Target, the ribosome-associated translation inhibitor RaiA from Moritella: MTFEITSKEIKVTAPMREKLAMKYAKLERFNIPMINPHVTITKDKNCIKKLEASIHLPQGQLLAVSEGEDLYAAITILGQKLERQLNKYSDKHAAHSSGKEQCRAGVISGEELPDEKVSDDELEVAEY

Starting binder, a 126-residue nanobody: QVQLVETGGGLVQPGGSLRLSCTASGFTGEPPAARWVRQAPGKGLEWLSGIFYYGGGATYADSVKGRFTISRDNAKNTLYLQMNSLQPDDTAVYFCAALILYVDSSYGRYYFEYYWGQGTQVTVSS

Co-folded model of the target and the binder:
Amino acid sequence: MTFEITSKEIKVTAPMREKLAMKYAKLERFNIPMINPHVTITKDKNCIKKLEASIHLPQGQLLAVSEGEDLYAAITILGQKLERQLNKYSDKHAAHSSGKEQCRAGVISGEELPDEKVSDDELEVAEY
Amino acid sequence: QVQLVETGGGLVQPGGSLRLSCTASGFTGEPPAARWVRQAPGKGLEWLSGIFYYGGGATYADSVKGRFTISRDNAKNTLYLQMNSLQPDDTAVYFCAALILYVDSSYGRYYFEYYWGQGTQVTVSS
Repeated sequence: MTFEITSKEIKVTAPMREKLAMKYAKLERFNIPMINPHVTITKDKNCIKKLEASIHLPQGQLLAVSEGEDLYAAITILGQKLERQLNKYSDKHAAHSSGKEQCRAGVISGEELPDEKVSDDELEVAEY
Repeated sequence: QVQLVETGGGLVQPGGSLRLSCTASGFTGEPPAARWVRQAPGKGLEWLSGIFYYGGGATYADSVKGRFTISRDNAKNTLYLQMNSLQPDDTAVYFCAALILYVDSSYGRYYFEYYWGQGTQVTVSS
């Protein structure tokens, strides 16, 4: 799966990129094909960060927005919103598919990633 | 052309130890975040352990905490899983998986790709 992050106004640090990417990788547990996953990160004049996620699904689309002064907190909220939407999508489109052997197809049980905060100085972004 | 190659699987008696290796090649980005996952016969994938380059070090599933140790050698691009006190229910195919991060800073664009190895069989039996 290839996933894109666009952030022209804010330099996203390597730890933040890793956390964001792993939040999306965690969504693989739903076993739903995700097409062209993308997050755009912008900042307003009050230094409020805005994250906009767009993910296409076979019979729908996920769109989520989060905002905040703390980019890591905004990433966490975005992940929670996407997860809630995937739960609704999964319930509404309850699969008629039997559990076929798609061993790497993203159904991974257990907690894959710790929900740990990165330090504030690692979360700080350089302004351009 | 990213490749992940697992080695070190095999047959071991209950209570024994094995060390799995996963060597990554074919990437030019930042060092990968990586993990170990297993699949027992007739069961789904189970996450075991993960290691981040940034922001967290090593994490473990409760089922293996204290018995398994993840580590990495960045100079060799190799991920390790030391498995101690193995029991028959640890029998599975063990996979490594890696998140490869690429940066195109020209336009503030970042890409990541997720790769899996082919797996290595671990069998614990008397």

The site combined the target's N-terminal strand (T2 to K8) with the helix beginning at A14. The binder's CDR3 ran along the strand, with G108, Y110 and F112 making backbone hydrogen bonds to target S7, I5 and F3. On the helix, binder A33, F52, Y53 and Y54 gathered around target E18. Numbering is sequential along each chain and follows no antibody scheme.

All structures and binding outcomes here were computed, not measured. Each step modified the best design so far, called the template.

Step 1 placed R109→N on the binder, and predicted affinity decreased relative to the template. In CDR3, R109 had formed a salt bridge with target E4. Asparagine is shorter and neutral, but the variant had no reliable placement on the target, so the cause remained uncertain.

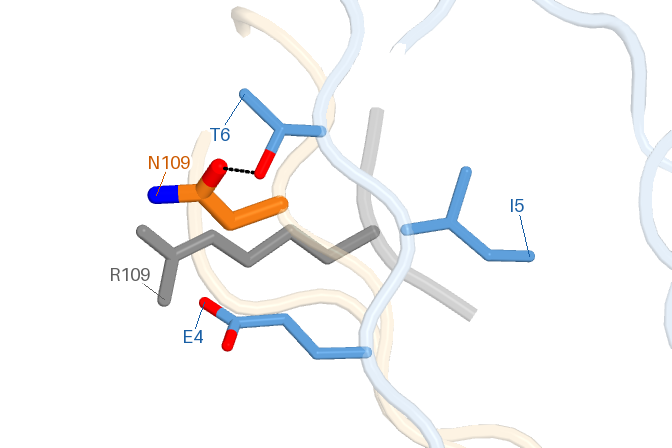
R109→N near target E4, I5 and T6, with the old side chain gray, the new one orange and target residues blue. Only one of the repeated predictions is pictured each time, with dashes for its possible hydrogen bonds; the text goes by what most predictions agree on, which may be fewer bonds.

In step 2, the binder with E30→R + G108→N + Y114→F was expected to bind less avidly than the template. E30 in CDR1 had paired with target R17, while in CDR3, G108 had bonded to target S7 and Y114 had rested against target E28. No dependable complex emerged. Repulsion between the new arginine and target R17 was plausible, but the three effects could not be separated.

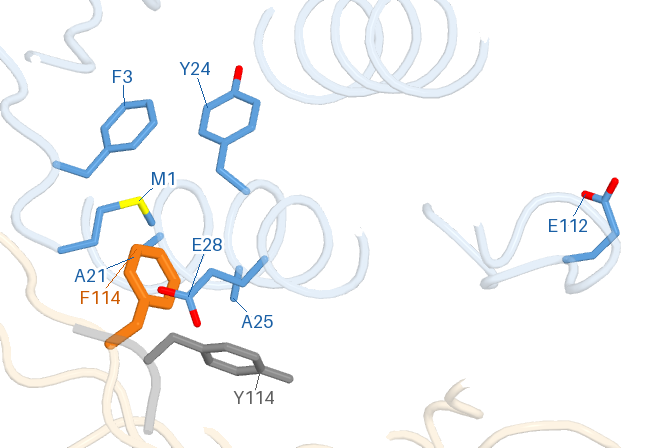
Y114→F near target M1, F3, Y24, A25 and E28.

Step 3 assessed G56→R + L101→Y + V103→A, whose modelled binding was weaker than the template's. G56 in CDR2 had made no lasting contact. In CDR3, L101 had lain against target E18 and V103 had grazed target R17. Changing both side-chain sizes may have spoiled the fit to the helix, though the variant's position was too uncertain to tell.

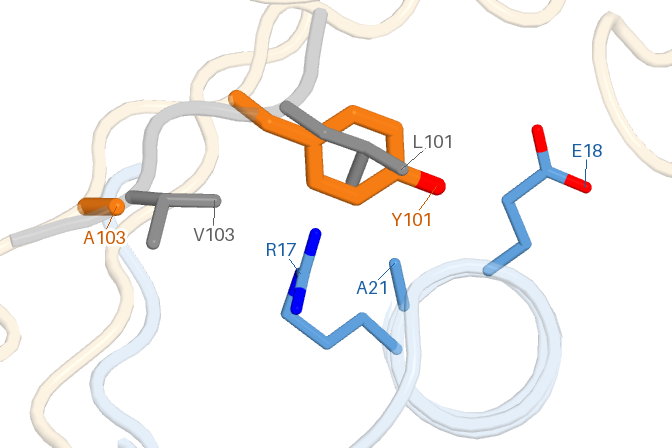
L101→Y + V103→A near target R17, E18 and A21.

The R109→Q variant of step 4, set against the template, was a weaker predicted binder. Glutamine reaches further than asparagine but likewise cannot form a salt bridge with target E4. No clear binding mode was found.

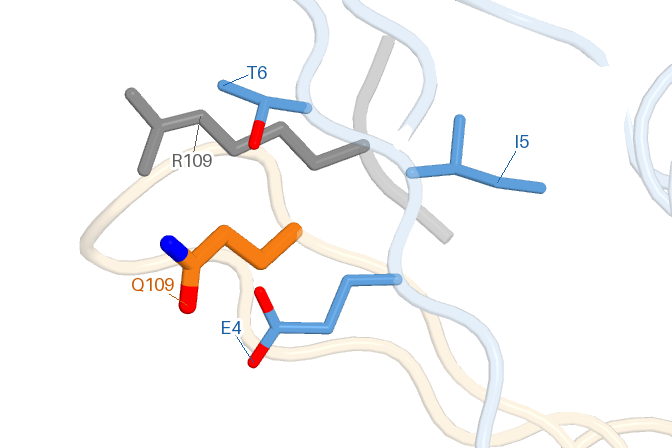
R109→Q near target E4, I5 and T6.

Following R109→E in step 5, computed binding was reduced. An acid now replaced the positive partner of target E4, and the binder could not be placed with confidence. Repulsion may have contributed, although the neutral amides had also lost ground.

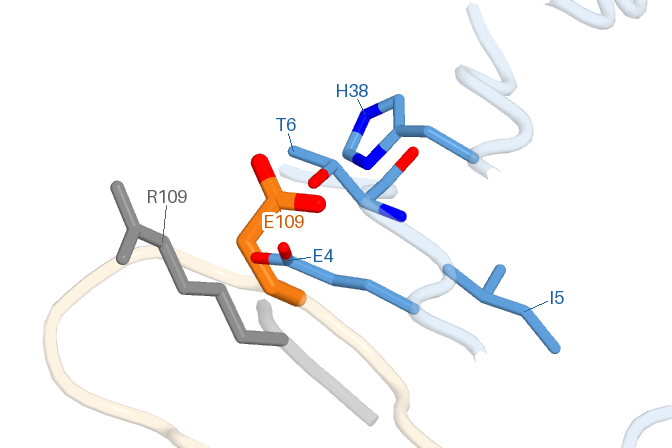
R109→E, laid onto the template's pose, near target E4, I5, T6 and H38.

Step 6 placed Y110→H on the binder, and predicted affinity roughly matched that of the template, which was retained. The tyrosine had contacted target I5, V12 and R17. Histidine met F3, I5 and R17 in a shifted pose, its backbone bond moving from I5 to F3. Binder F112 gained a backbone bond to target M1 while G108 lost its bond to target S7, suggesting that the loop had slid along the strand for little net change.

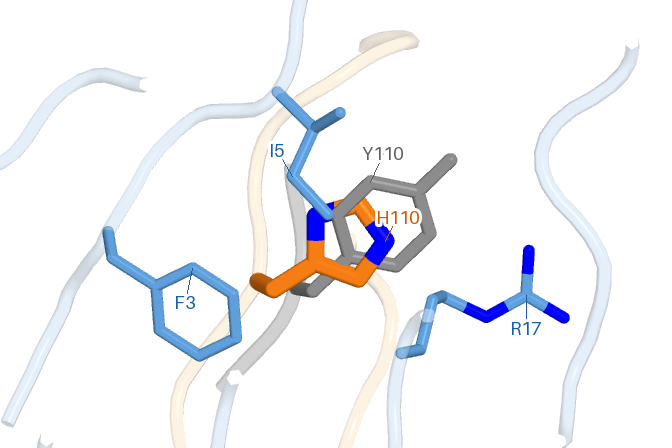
Y110→H near target F3, I5 and R17, with the old binder laid onto the new pose.

In step 7, the binder with Y114→K was expected to bind less avidly than the template. Lysine might have paired with target E28, which the tyrosine had touched, yet no convincing complex formed. Opposite charge alone apparently did not make up for the ring.

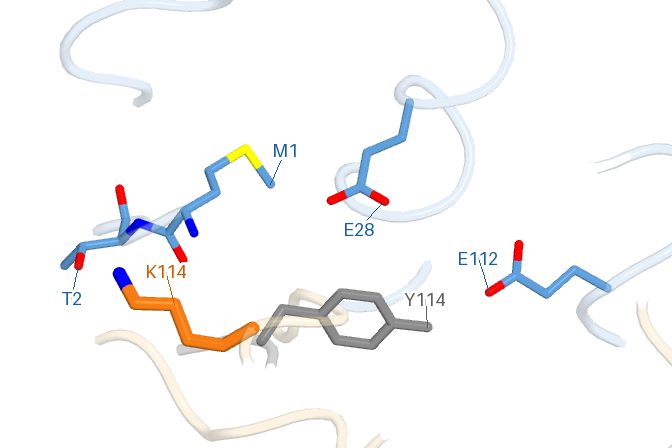
Y114→K, laid onto the template's pose, near target M1, T2 and E28.

Step 8 assessed A58→T + Y110→F, whose modelled binding was far stronger, making it the new template. Position 58 in CDR2 had no stable contact before or after. F110 kept the backbone bond to target I5 and the packing against I5, V12 and R17. Elsewhere, binder F52, V103 and F112 gained packing against target K19, R17 and A25, respectively. Dropping the hydroxyl may have suited the largely nonpolar patch between strand and helix, but neither substitution was tested alone.

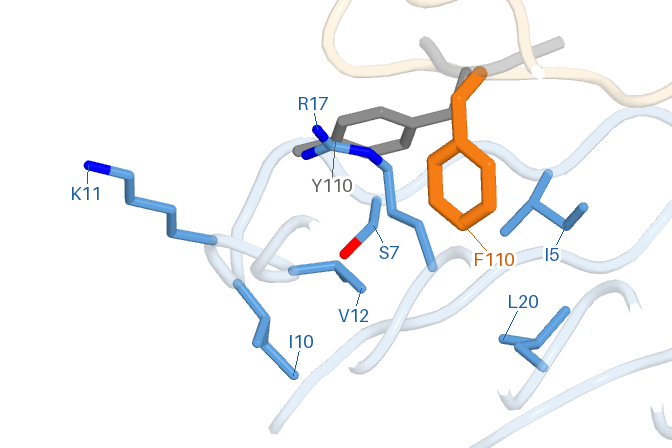
Y110→F near target I5, V12, R17 and L20.

The Y114→D variant of step 9, set against this template, was a far weaker predicted binder. Here Y114 had made a backbone bond to target M1 and leaned on A25 and E28. The variant gave no trustworthy pose. In this context, losing the ring and bringing an acid near target E28 may both have been costly.

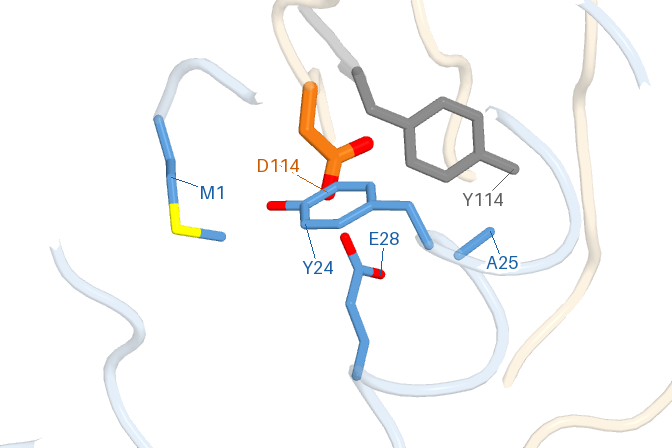
Y114→D near target M1, Y24, A25 and E28.

Following P32→F + G55→S + Y107→G in step 10, computed binding was greatly reduced. P32 in CDR1 and G55 in CDR2 had lacked persistent contacts, and Y107 in CDR3 had only brushed target K8. Those contacts did not explain the loss of a defined complex. Exchanging prolines and glycines may have altered the loops' shapes.

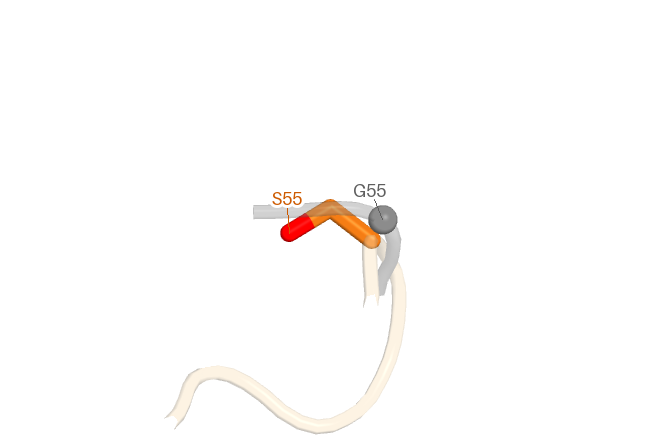
G55→S, laid onto the template's pose, with no target residue close enough to draw.

Step 11 placed R109→S on the binder, and predicted affinity about matched that of the template, which stayed unchanged. The salt bridge to target E4 and packing against T6 gave way to a hydrogen bond with the S7 backbone. As the pose shifted, binder Y107 settled against target K8 and F110 left target V12. The salt bridge thus seemed dispensable in this template, perhaps because the small hydroxyl side chain offered another attachment.

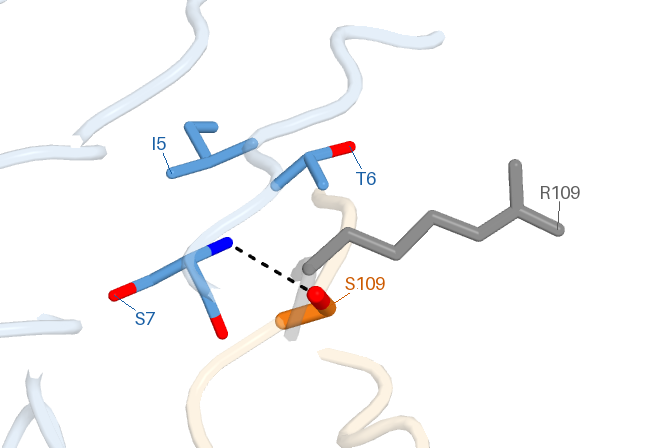
R109→S near target I5, T6 and S7, with the old binder laid onto the new pose.

In step 12, the binder with P32→F + A33→Y was expected to bind far less avidly than the template. The small A33 had fitted against target E18 and M22, while P32 had no regular partner. Two aromatic rings may have crowded or reshaped CDR1, though no reliable structure was available to confirm this.

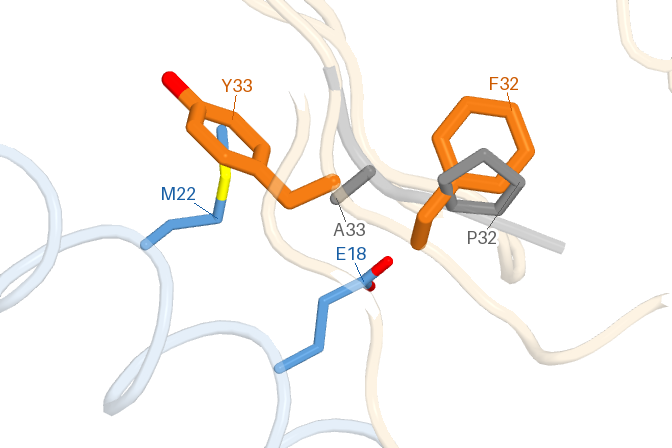
P32→F + A33→Y, laid onto the template's pose, near target E18 and M22.

Step 13 assessed R109→S + Y111→T + Y114→N, whose modelled binding was stronger, and it became the template. S109 traded the target E4 salt bridge for a bond to the S7 backbone. T111, a residue type suited to strands, kept the contacts with target T2 and E4. N114 hydrogen-bonded to target E28 but gave up M1 and A25. The pose moved, bringing binder L99 against target A25 and L101 from target E18 to A21, while G108 lost its bond to target S7. Serine alone had been neutral, so the gain probably involved one or both of the other substitutions.

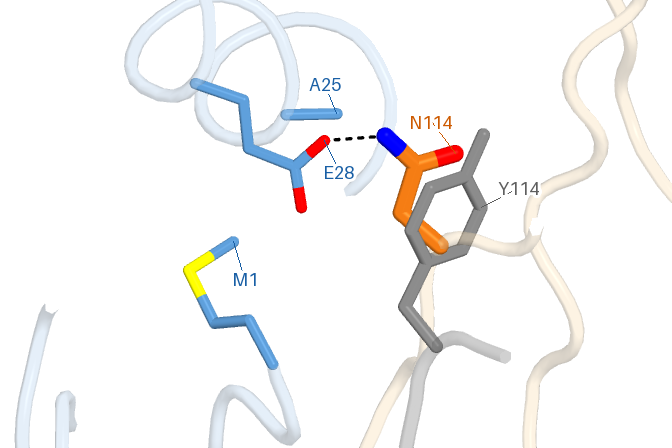
Y114→N near target M1, A25 and E28.

The G108→L + F110→Y + N114→R variant of step 14, set against the template, was a far weaker predicted binder. G108 had skimmed target V12 and R17, F110 had nestled against I5, R17 and L20, and N114 had bonded to E28. With no credible pose, added bulk at 108, the restored hydroxyl and the long cation at 114 all remained possible causes.

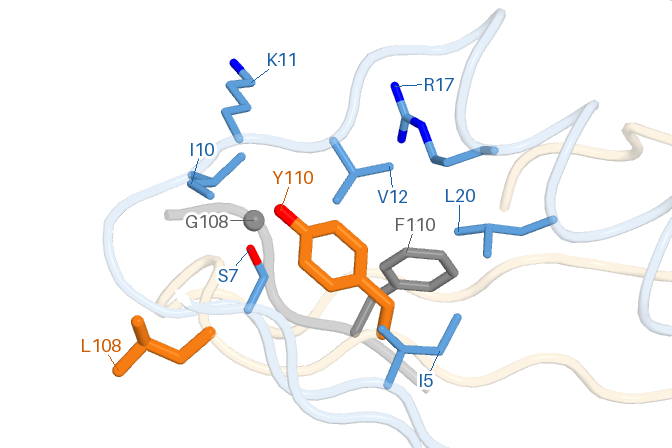
G108→L + F110→Y near target I5, S7, V12, R17 and L20.

Following N114→D in step 15, computed binding was enhanced, and the substitution was kept. D114 lost the hydrogen bond to target E28 but still lay against it, despite their like charges, and regained the backbone bond to target M1. Binder R35 and F112 gained contacts with target M22 and M1, respectively. These gains may have outweighed the repulsion. Aspartate had fared badly in step 9, but there it replaced tyrosine in a loop still carrying R109 and Y111, so its value appeared to depend on context.

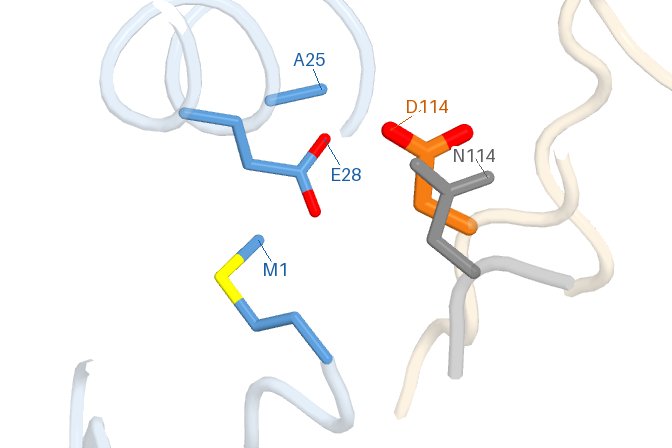
N114→D near target M1, A25 and E28.

The best design carried A58→T + R109→S + Y110→F + Y111→T + Y114→D, had a confidently modelled interface, and was predicted to bind far better than the start: QVQLVETGGGLVQPGGSLRLSCTASGFTGEPPAARWVRQAPGKGLEWLSGIFYYGGGTTYADSVKGRFTISRDNAKNTLYLQMNSLQPDDTAVYFCAALILYVDSSYGSFTFEDYWGQGTQVTVSS

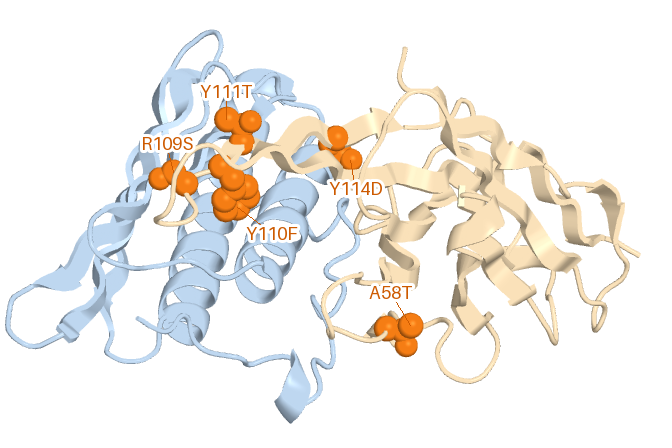
The whole final complex, with the target pale blue, the binder pale orange and side chains that differ from the start as orange spheres.

Overall, the predictions favored a CDR3 paired with the target's N-terminal segment, through backbone bonds from binder 110, 112 and 114 to target I5, F3 and M1. Nonpolar rings bridged strand and helix, with F110 against target I5, R17 and L20, and F112 against M1, F3, A21, Y24 and A25. The best design also retained a small A33 and aromatic F52 and Y54 around target E18, aliphatic L99, L101 and V103 along the helix, and Y107 against target K8 to I10. Binder R35 formed a salt bridge with target E28.

Small hydroxyl side chains at binder 109 and 111 were favored in combination with asparagine or, better, aspartate at 114. The predictions disfavored amides or glutamate at 109 in the starting loop, lysine at 114, and aspartate at 114 alongside R109 and Y111. Larger residues at 32, 33 and 108 also warranted caution, though they were only tested together with other substitutions.